# Side-chain swaps in a minibinder against a TrkA family protein

The target was a TrkA family potassium uptake protein.

Target sequence: MKRRTFAVIGLGTFGSTVATELARFGNPVMGIDIDEKIVGRYADVLSEAVIADGRDELALREAGVGNYDVALVAIGEDLEANILCSMSVKMLGVKTIWVKALSKTHHRILSKIGADRIVLPEQEVGQHIAQMLHNPLVRDYVSLGNGFHVVDLTVPEPLEGRAVGEVKLLSGYDLRALGAMREGEFLSCESGELELKTGDKLLVLGRRADLRRFGDDLLDEA

Starting minibinder sequence: SEDELIELLSEVFGISPDFIRKILNFFMPMSDEDDEDDVIEQLLDILSLLYMERNFGDDFFDDD

Folding the sequences together gives this model.
């Protein structure tokens, strides 16, 4: 198994979370931030913690950023600093570069610079939370790619006593029940005979639009 | 003339000459030909996006 090394530049909430989780997984991680107090906070958790200005290519070179396999540029409050840092990391020859973008316009700039992956965590999480707030019966969901998601639907009272097969997930919505969680136990939906109870967490696979339509129909019935 | 262009772009877009020069220098080594038009096009694209971000913020409307 190949172990990779990580440089995380910008140790705000997002960057420090990524850096500390990577370190918890047993990876060598260097954390870089311009703020001495922030660097000090993570000095005992990371393999290295360095005070450096992400705008300063020479400082990044002297910190050894170019020797790392992967860099995450997570500077979150200064668009120019984020772009300068991203360009510097690229010029230092880091093979895999992830950048936190501050906006979709910023994402376009980073694409031109040649970042390998660009993330918009606030927008992505915000869209996810809005879905959960919009329909309180829909809890956690996981994106599987290509438009498919798994959601955790709380069974409302009007569905109590019905068999899961009677809900017509597949025929009515092109959705598939994966199972249900009841009081910490996993219950199989294979037979379609599982009798639903209010409060069950029904695990459903499908496309986002179909899941929303089903969830909206459930909310209207509740 | 390069310096004059950078100062003009700095005035037009409200972006420091040093930042413009760093963007320009980033793309110059990537051009394997003497196609300076391609480097200038990349520079202008980025400066336009920076100007849009500064004055209009995040553009959710073009996600599609």
């Amino acid at each position: 198994m190949k172990r990779r090394t990580f440089a995380v530049i910008g140790l705000g909430t997002f960057g420090s979370t990524v850096a500390t989780e990577l370190a918890r997984f047993g990876n060598p991680v260097m954390g870089i931030d311009i703020d001495e107090k922030i660097v000090g906070r993570y000095a005992d958790v990371l393999s290295e913690a360095v005070i450096a200005d992400g705008r300063d290519e020479l400082a990044l070179r002297e910190a050894g950023v170019g020797n790392y396999d992967v860099a995450l540029v997570a500077i979150g409050e200064d668009l120019e600093a984020n772009i300068l840092c991203s360009m510097s990391v690229k010029m230092l020859g880091v093979k895999t570069i992830w950048v936190k973008a501050l906006s979709k316009t910023h994402h376009r700039i980073l694409s031109k610079i040649g970042a390998d992956r660009i993330v918009l965590p606030e927008q992505e999480v915000g869209q996810h939370i809005a879905q959960m707030l919009h329909n309180p019966l829909v809890r956690d969901y996981v994106s599987l790619g290509n438009g498919f998601h798994v959601v955790d639907l709380t069974v409302p009272e009007p569905l109590e006593g019905r068999a899961v097969g009677e809900v017509k997930l597949l025929s009515g919505y092109d959705l598939r029940a994966l199972g249900a969680m009841r009081e910490g136990e996993f219950l199989s939906c294979e037979s379609g005979e599982l009798e639903l109870k209010t409060g069950d967490k029904l695990l459903v696979l499908g496309r986002r639009a179909d899941l929303r339509r089903f969830g909206d129909d459930l909310l209207d019935e509740a | 003339s390069e310096d004059e262009l950078i100062e003009l772009l700095s005035e037009v877009f409200g972006i420091s000459p040093d930042f413009i020069r760093k963007i320009l220098n980033f793309f110059m080594p990537m051009s394997d030909e003497d196609d300076e038009d391609d480097v200038i096009e990349q520079l202008l694209d980025i400066l336009s996006l920076l100007y849009m971000e500064r004055n209009f913020g995040d553009d959710f409307f073009d996600d599609d």

All structures and binding effects described here were predicted by computation rather than measured.

## 1. Phe19Leu and Leu50Ile

Phe19Leu with Leu50Ile was predicted to leave binding essentially unchanged, so the starting design remained the incumbent, the best design so far. In binder helix 2, Phe19 had rested against target Glu80, Ile83 and Leu84, and the smaller leucine no longer reached Ile83. In helix 3, binder position 50 traded target Leu79 and Ile109 for that same Ile83. Binder Arg54 also gained a salt bridge to target Glu80, and binder Leu49 reached target Lys112. These gains and losses may have cancelled.

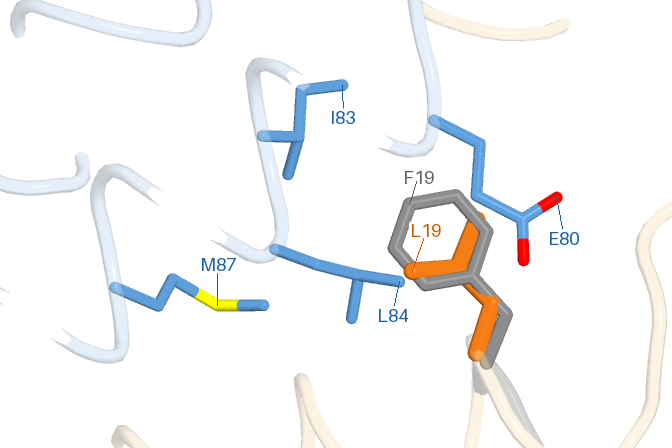
Phe19Leu, with the old side chain in gray, the new one in orange, and target Glu80, Ile83, Leu84 and Met87 in blue. Dashes in these pictures mark polar contacts in a single prediction; a bond that most other predictions lack is treated as absent in the text.

## 2. Asp59Glu

Mutant Asp59Glu, modelled against the target, showed no real change in affinity and was not kept. Asp59, in the binder's C-terminal tail, had only grazed target Lys104 and Thr105, and glutamate found no lasting partner. The swap preserved the charge and had little contact to lose.

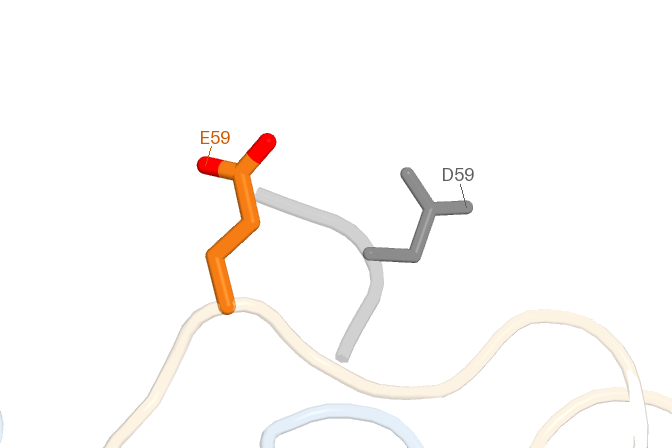
Asp59Glu, with the old binder overlaid on the new pose and no target residue near enough to draw.

## 3. Asp59Gly

For Asp59Gly, the computed call was no difference, and the incumbent stayed. Glycine removed the side chain and its charge, along with the faint contact with target Lys104 and Thr105. Since both a longer side chain and none at all were tolerated, binder position 59 probably contributed little.

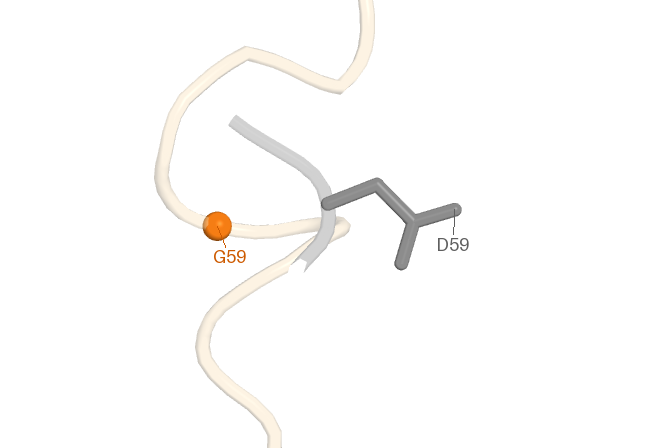
Asp59Gly, with the old binder superimposed on the new pose and no target residue within drawing range.

## 4. Leu44Ile and Leu50Ile

With Leu44Ile and Leu50Ile included, the binder was expected to outbind the incumbent, and this mutant took its place. Both swaps lay in helix 3, where position 44 made no persistent target contact before or after. Isoleucine branches closer to the backbone than leucine, and binder position 50 again shifted from target Leu79 and Ile109 to Ile83. The salt bridge from binder Arg54 to target Glu80 reappeared, as did the contact between binder Leu49 and target Lys112.

Mutant 1 had gained the same contacts without improving. Perhaps Phe19Leu had offset a benefit there, or perhaps Leu44Ile helped indirectly here. Neither helix 3 swap was tried alone, so the credit belonged to the pair.

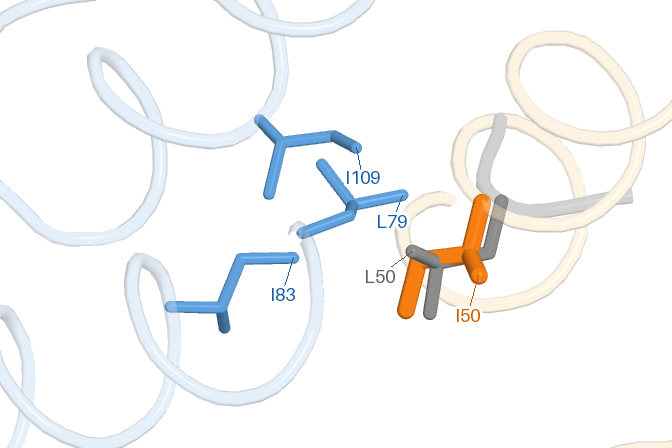
Leu50Ile beside target Leu79, Ile83 and Ile109.

## 5. Pro29Ala

Pro29Ala was predicted to be beneficial for binding relative to the incumbent, and it joined Leu44Ile and Leu50Ile in a new incumbent. Pro29, in binder helix 2, had made no lasting target contact, whereas alanine settled against target Met91. Binder Met30 also gained contact with target Lys90, and binder Phe61 with target Arg108.

Proline lacks the backbone amide hydrogen needed for helical hydrogen bonding, while alanine favors helices. A more regular helix plausibly brought this end of the binder against the target, with alanine's methyl group suiting the nonpolar methionine.

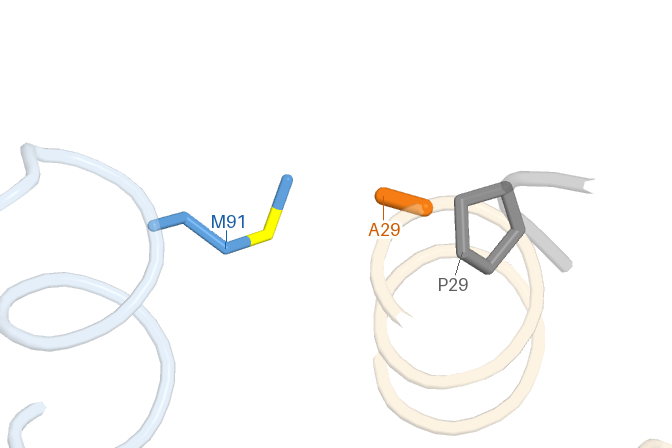
Pro29Ala beside target Met91.

## 6. Ile6Val

Ile6Val left predicted binding about where it was and was not carried forward. Neither residue at this position in binder helix 1 engaged the target, which probably explained why trimming a carbon mattered so little.

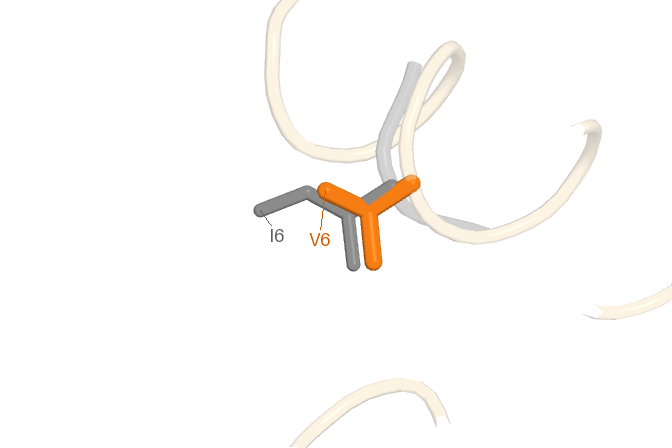
Ile6Val, with no target residue close enough to show.

## 7. Ile50Ala and Arg54Lys

The mutant carrying Ile50Ala and Arg54Lys showed a large loss in computed affinity and was discarded. In binder helix 3, Ile50 had nestled against target Ile83, but alanine merely brushed target Ile109. Lys54 kept the positive charge of arginine without keeping its salt bridge to target Glu80, perhaps because lysine is shorter and lacks the broad guanidinium group. The lost hydrophobic bulk, the lost ion pair or both could have caused the drop.

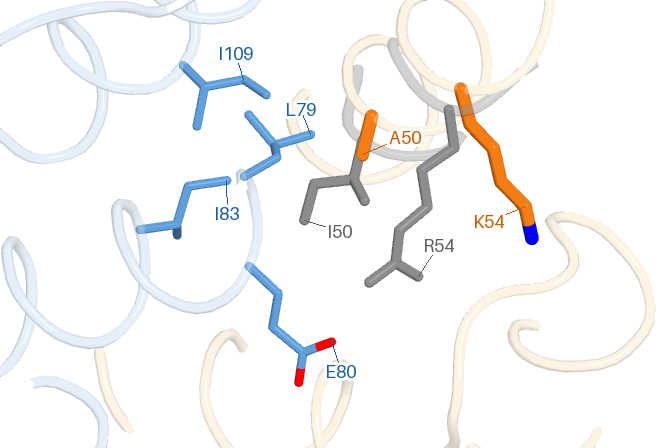
Ile50Ala and Arg54Lys with target Leu79, Glu80, Ile83 and Ile109.

## 8. Ile50Met and Asp58Ile

For Ile50Met with Asp58Ile, the predicted call was far worse, and the incumbent stood. Methionine at binder position 50 still met target Ile83. In the binder's tail, Asp58 had lain against target Ser103 and Lys104, hydrogen bonding to the Lys104 backbone and to target Gln123. Isoleucine, whose side chain cannot form such bonds, retained only the Ser103 contact. A new contact between binder Phe27 and target Lys112 did not rescue the mutant. The missing hydrogen bonds offered a plausible explanation, although a cost from the flexible methionine could not be excluded.

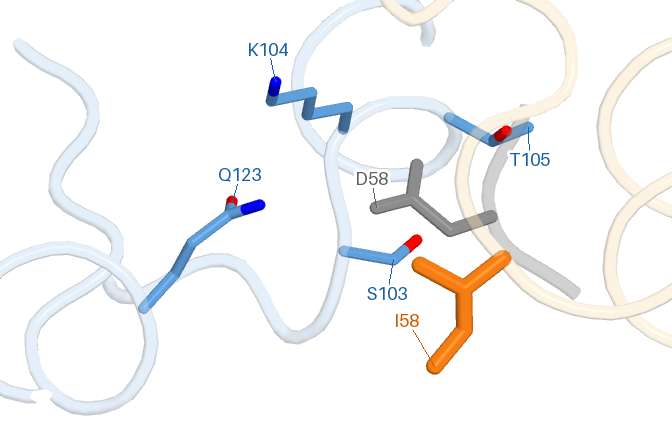
Asp58Ile with target Ser103, Lys104, Thr105 and Gln123.

## 9. Ile6Val and Asp63Asn

With Ile6Val and Asp63Asn in place, the binder was expected to track the incumbent closely, and neither swap was kept. Binder position 6 again stayed off the target. In the tail, neutral asparagine gave up the salt bridge from Asp63 to target Lys104. An ion pair near a chain end competes with water and can restrict a mobile segment, so this one may have offered little net benefit.

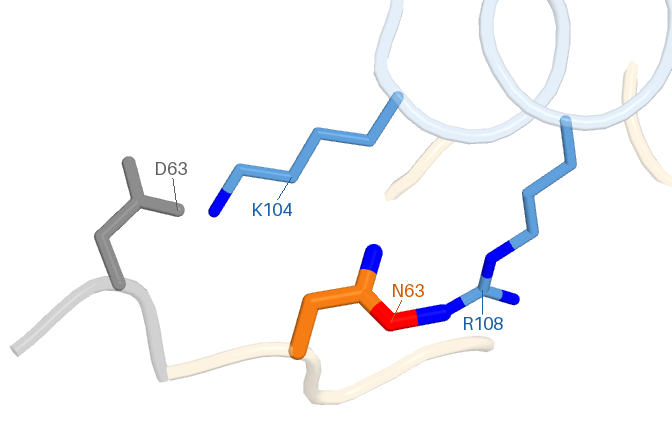
Asp63Asn near target Lys104 and Arg108, with the old binder overlaid on the new pose.

## 10. Asp59Glu and Asp64Asn

Asp59Glu with Asp64Asn was predicted to be neutral for binding, leaving the incumbent in place. Binder position 59 had no stable target partner with either acid. The binder's terminal Asp64 had only skimmed target Arg208, and asparagine made no persistent contact, suggesting that this side-chain charge was dispensable.

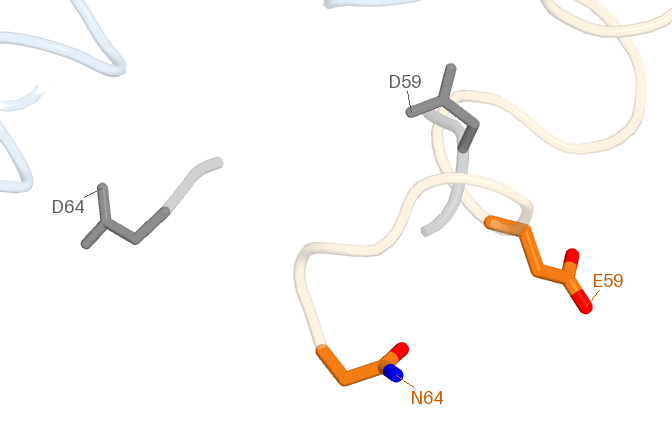
Asp64Asn and Asp59Glu, with the old binder superimposed on the new pose and no target residue near enough to draw.

## 11. Ser16His and Leu49Val

Ser16His with Leu49Val was predicted to weaken binding greatly, and both swaps were dropped. Ser16, in the loop before binder helix 2, had lightly touched target Glu80, while histidine found no regular partner. Leu49 in helix 3 had spanned target Thr105, Arg108, Ile109 and Lys112, but the shorter valine reached only Thr105 and Ile109.

Other contacts shifted too. Binder Ile50 moved from target Ile83 to Ile109, and binder Glu53 lost target Leu79, while binder Phe27 met target Lys112 and binder Asp62 formed a salt bridge with target Lys104. Valine's short reach and weaker preference for helices may have unsettled helix 3, but its effect was not separated from that of Ser16His.

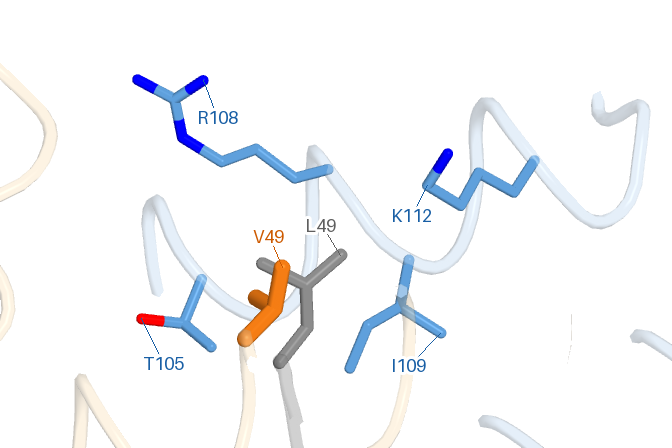
Leu49Val with target Thr105, Arg108, Ile109 and Lys112.

## 12. Phe61Tyr and Asp64Trp

The mutant combining Phe61Tyr and Asp64Trp showed no appreciable change in modelled affinity and was not adopted. In the binder's tail, tyrosine lost the contact Phe61 had made with target Arg108. The bulky Trp64 lay across target Gln127, Gln131, Arg208 and Arg212, and its backbone hydrogen bonded to Arg212. Either the swaps offset each other or these tail contacts carried little weight.

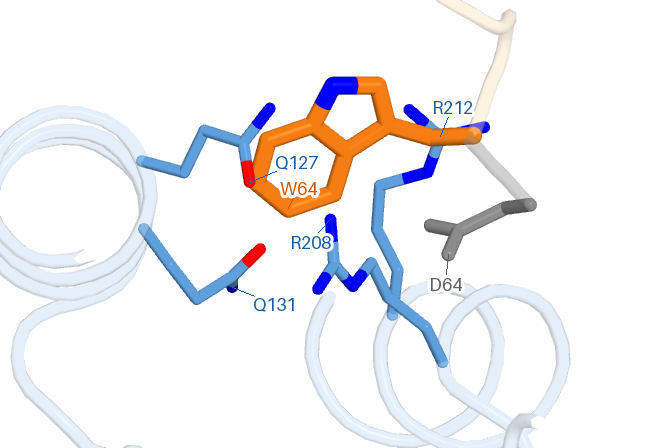
Asp64Trp with target Gln127, Gln131, Arg208 and Arg212, the old binder overlaid on the new pose.

## 13. Glu53Asp and Asp58Tyr

For Glu53Asp with Asp58Tyr, the computed call was worse, so the incumbent held. In binder helix 3, the shorter Asp53 preserved the contacts with target Leu79 and Thr105 and the hydrogen bond to target Ser103. Binder Tyr58 lost the aspartate's hold on target Ser103, Lys104 and Gln123, although binder Asp62 gained a salt bridge to Lys104. As in mutant 8, the contacts suggested that a small hydrogen bond acceptor suited position 58, but again a second swap clouded the inference.

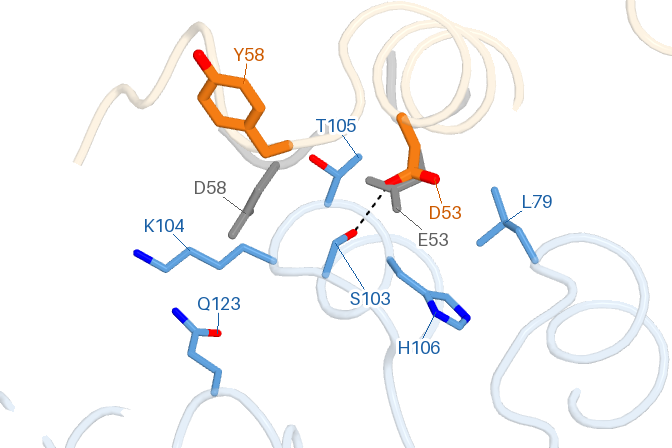
Glu53Asp and Asp58Tyr with target Leu79, Ser103, Lys104, Thr105, His106 and Gln123.

## 14. Gly14Glu

With Gly14Glu included, the binder was expected to bind about as well as the incumbent, which was retained. This position, in the loop after binder helix 1, had no sustained target contact with either residue. The added carboxylate apparently found nothing on the target to pair with.

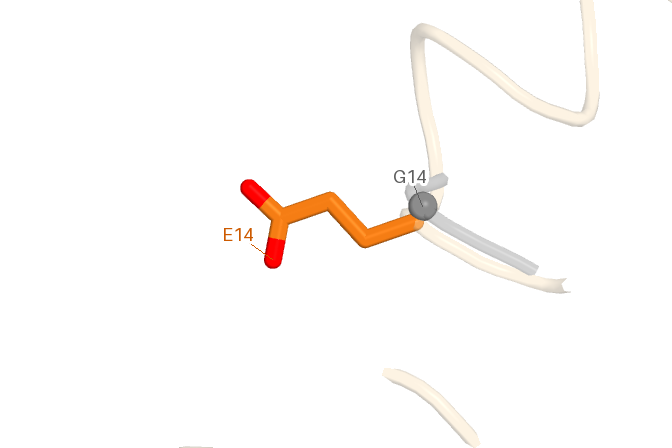
Gly14Glu, with no target residue within drawing range.

## 15. Ile46Val

Ile46Val was computed to be neutral for binding relative to the incumbent and was set aside. Ile46 in binder helix 3 had leaned on target Ile109 and Ile113, whereas valine met target Lys112 instead. The hydrocarbon stretch of a lysine can serve as a packing surface, which may have compensated.

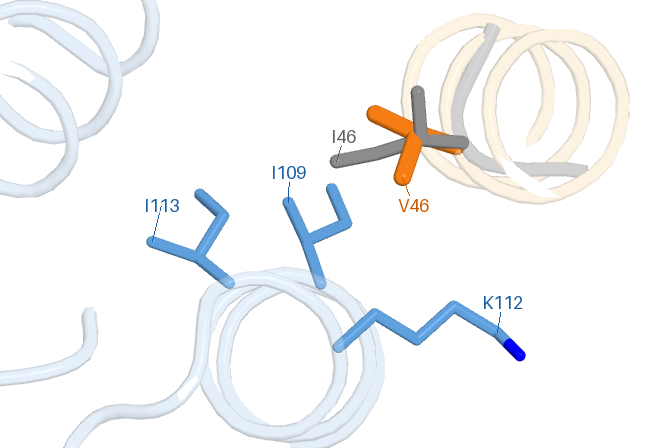
Ile46Val with target Ile109, Lys112 and Ile113.

## 16. Lys22Arg and Phe61Val

Lys22Arg with Phe61Val left predicted binding roughly unchanged, and neither swap was kept. In binder helix 2, arginine maintained the lysine's contact with target Leu84 and added hydrogen bonds to target Ser88 and the backbone of target Arg55. In the tail, Val61 gave up target Arg108 and only grazed target Lys104 and Thr105. The new bonds may have balanced that loss, or neither change may have mattered much.

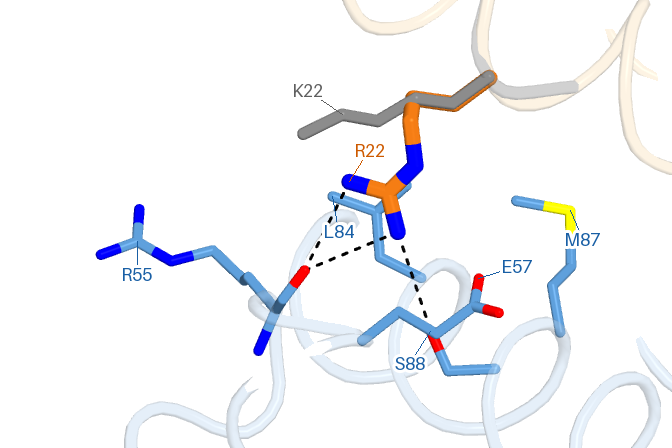
Lys22Arg with target Arg55, Glu57, Leu84, Met87 and Ser88.

## What this target wanted from a binder

The best design overall was mutant 5, carrying Pro29Ala, Leu44Ile and Leu50Ile. It was predicted to bind far better than the starting design, and its interface was modelled with confidence.

Final sequence: SEDELIELLSEVFGISPDFIRKILNFFMAMSDEDDEDDVIEQLIDILSLIYMERNFGDDFFDDD

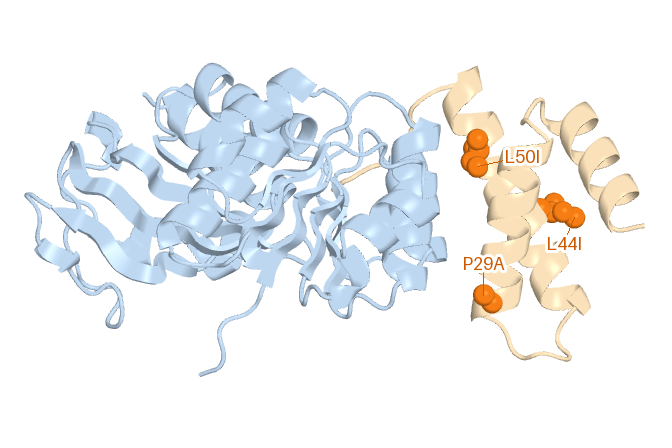
The final complex, with the target in pale blue, the binder in pale orange, and the side chains from Pro29Ala, Leu44Ile and Leu50Ile as orange spheres.

The predictions favored nonpolar side chains presented by binder helices 2 and 3. In helix 2, Phe19, Ile23, Phe26 and Met30 covered the target patch of Ile83, Leu84, Met87 and Met91, and helix-friendly alanine was preferred to proline at position 29. In helix 3, Leu49 stretched from target Thr105 to Lys112, and the branched Ile50, introduced together with Ile44, met target Ile83. Binder position 46 accepted isoleucine or valine.

Around this core, the favored design kept well-matched polar groups: binder Asp45 and Arg54 paired with target Lys112 and Glu80, respectively, binder Glu53 hydrogen bonded to target Ser103, and binder Asp58 held the target's Lys104 backbone and Gln123.

The predictions argued against shrinking binder positions 49 or 50, replacing Arg54 with lysine, or putting a bulky uncharged residue at 58, although each warning came from a double mutant. They offered little reward for the swaps tried at binder positions 6 and 14 or in the tail beyond Asp58, even when new contacts appeared.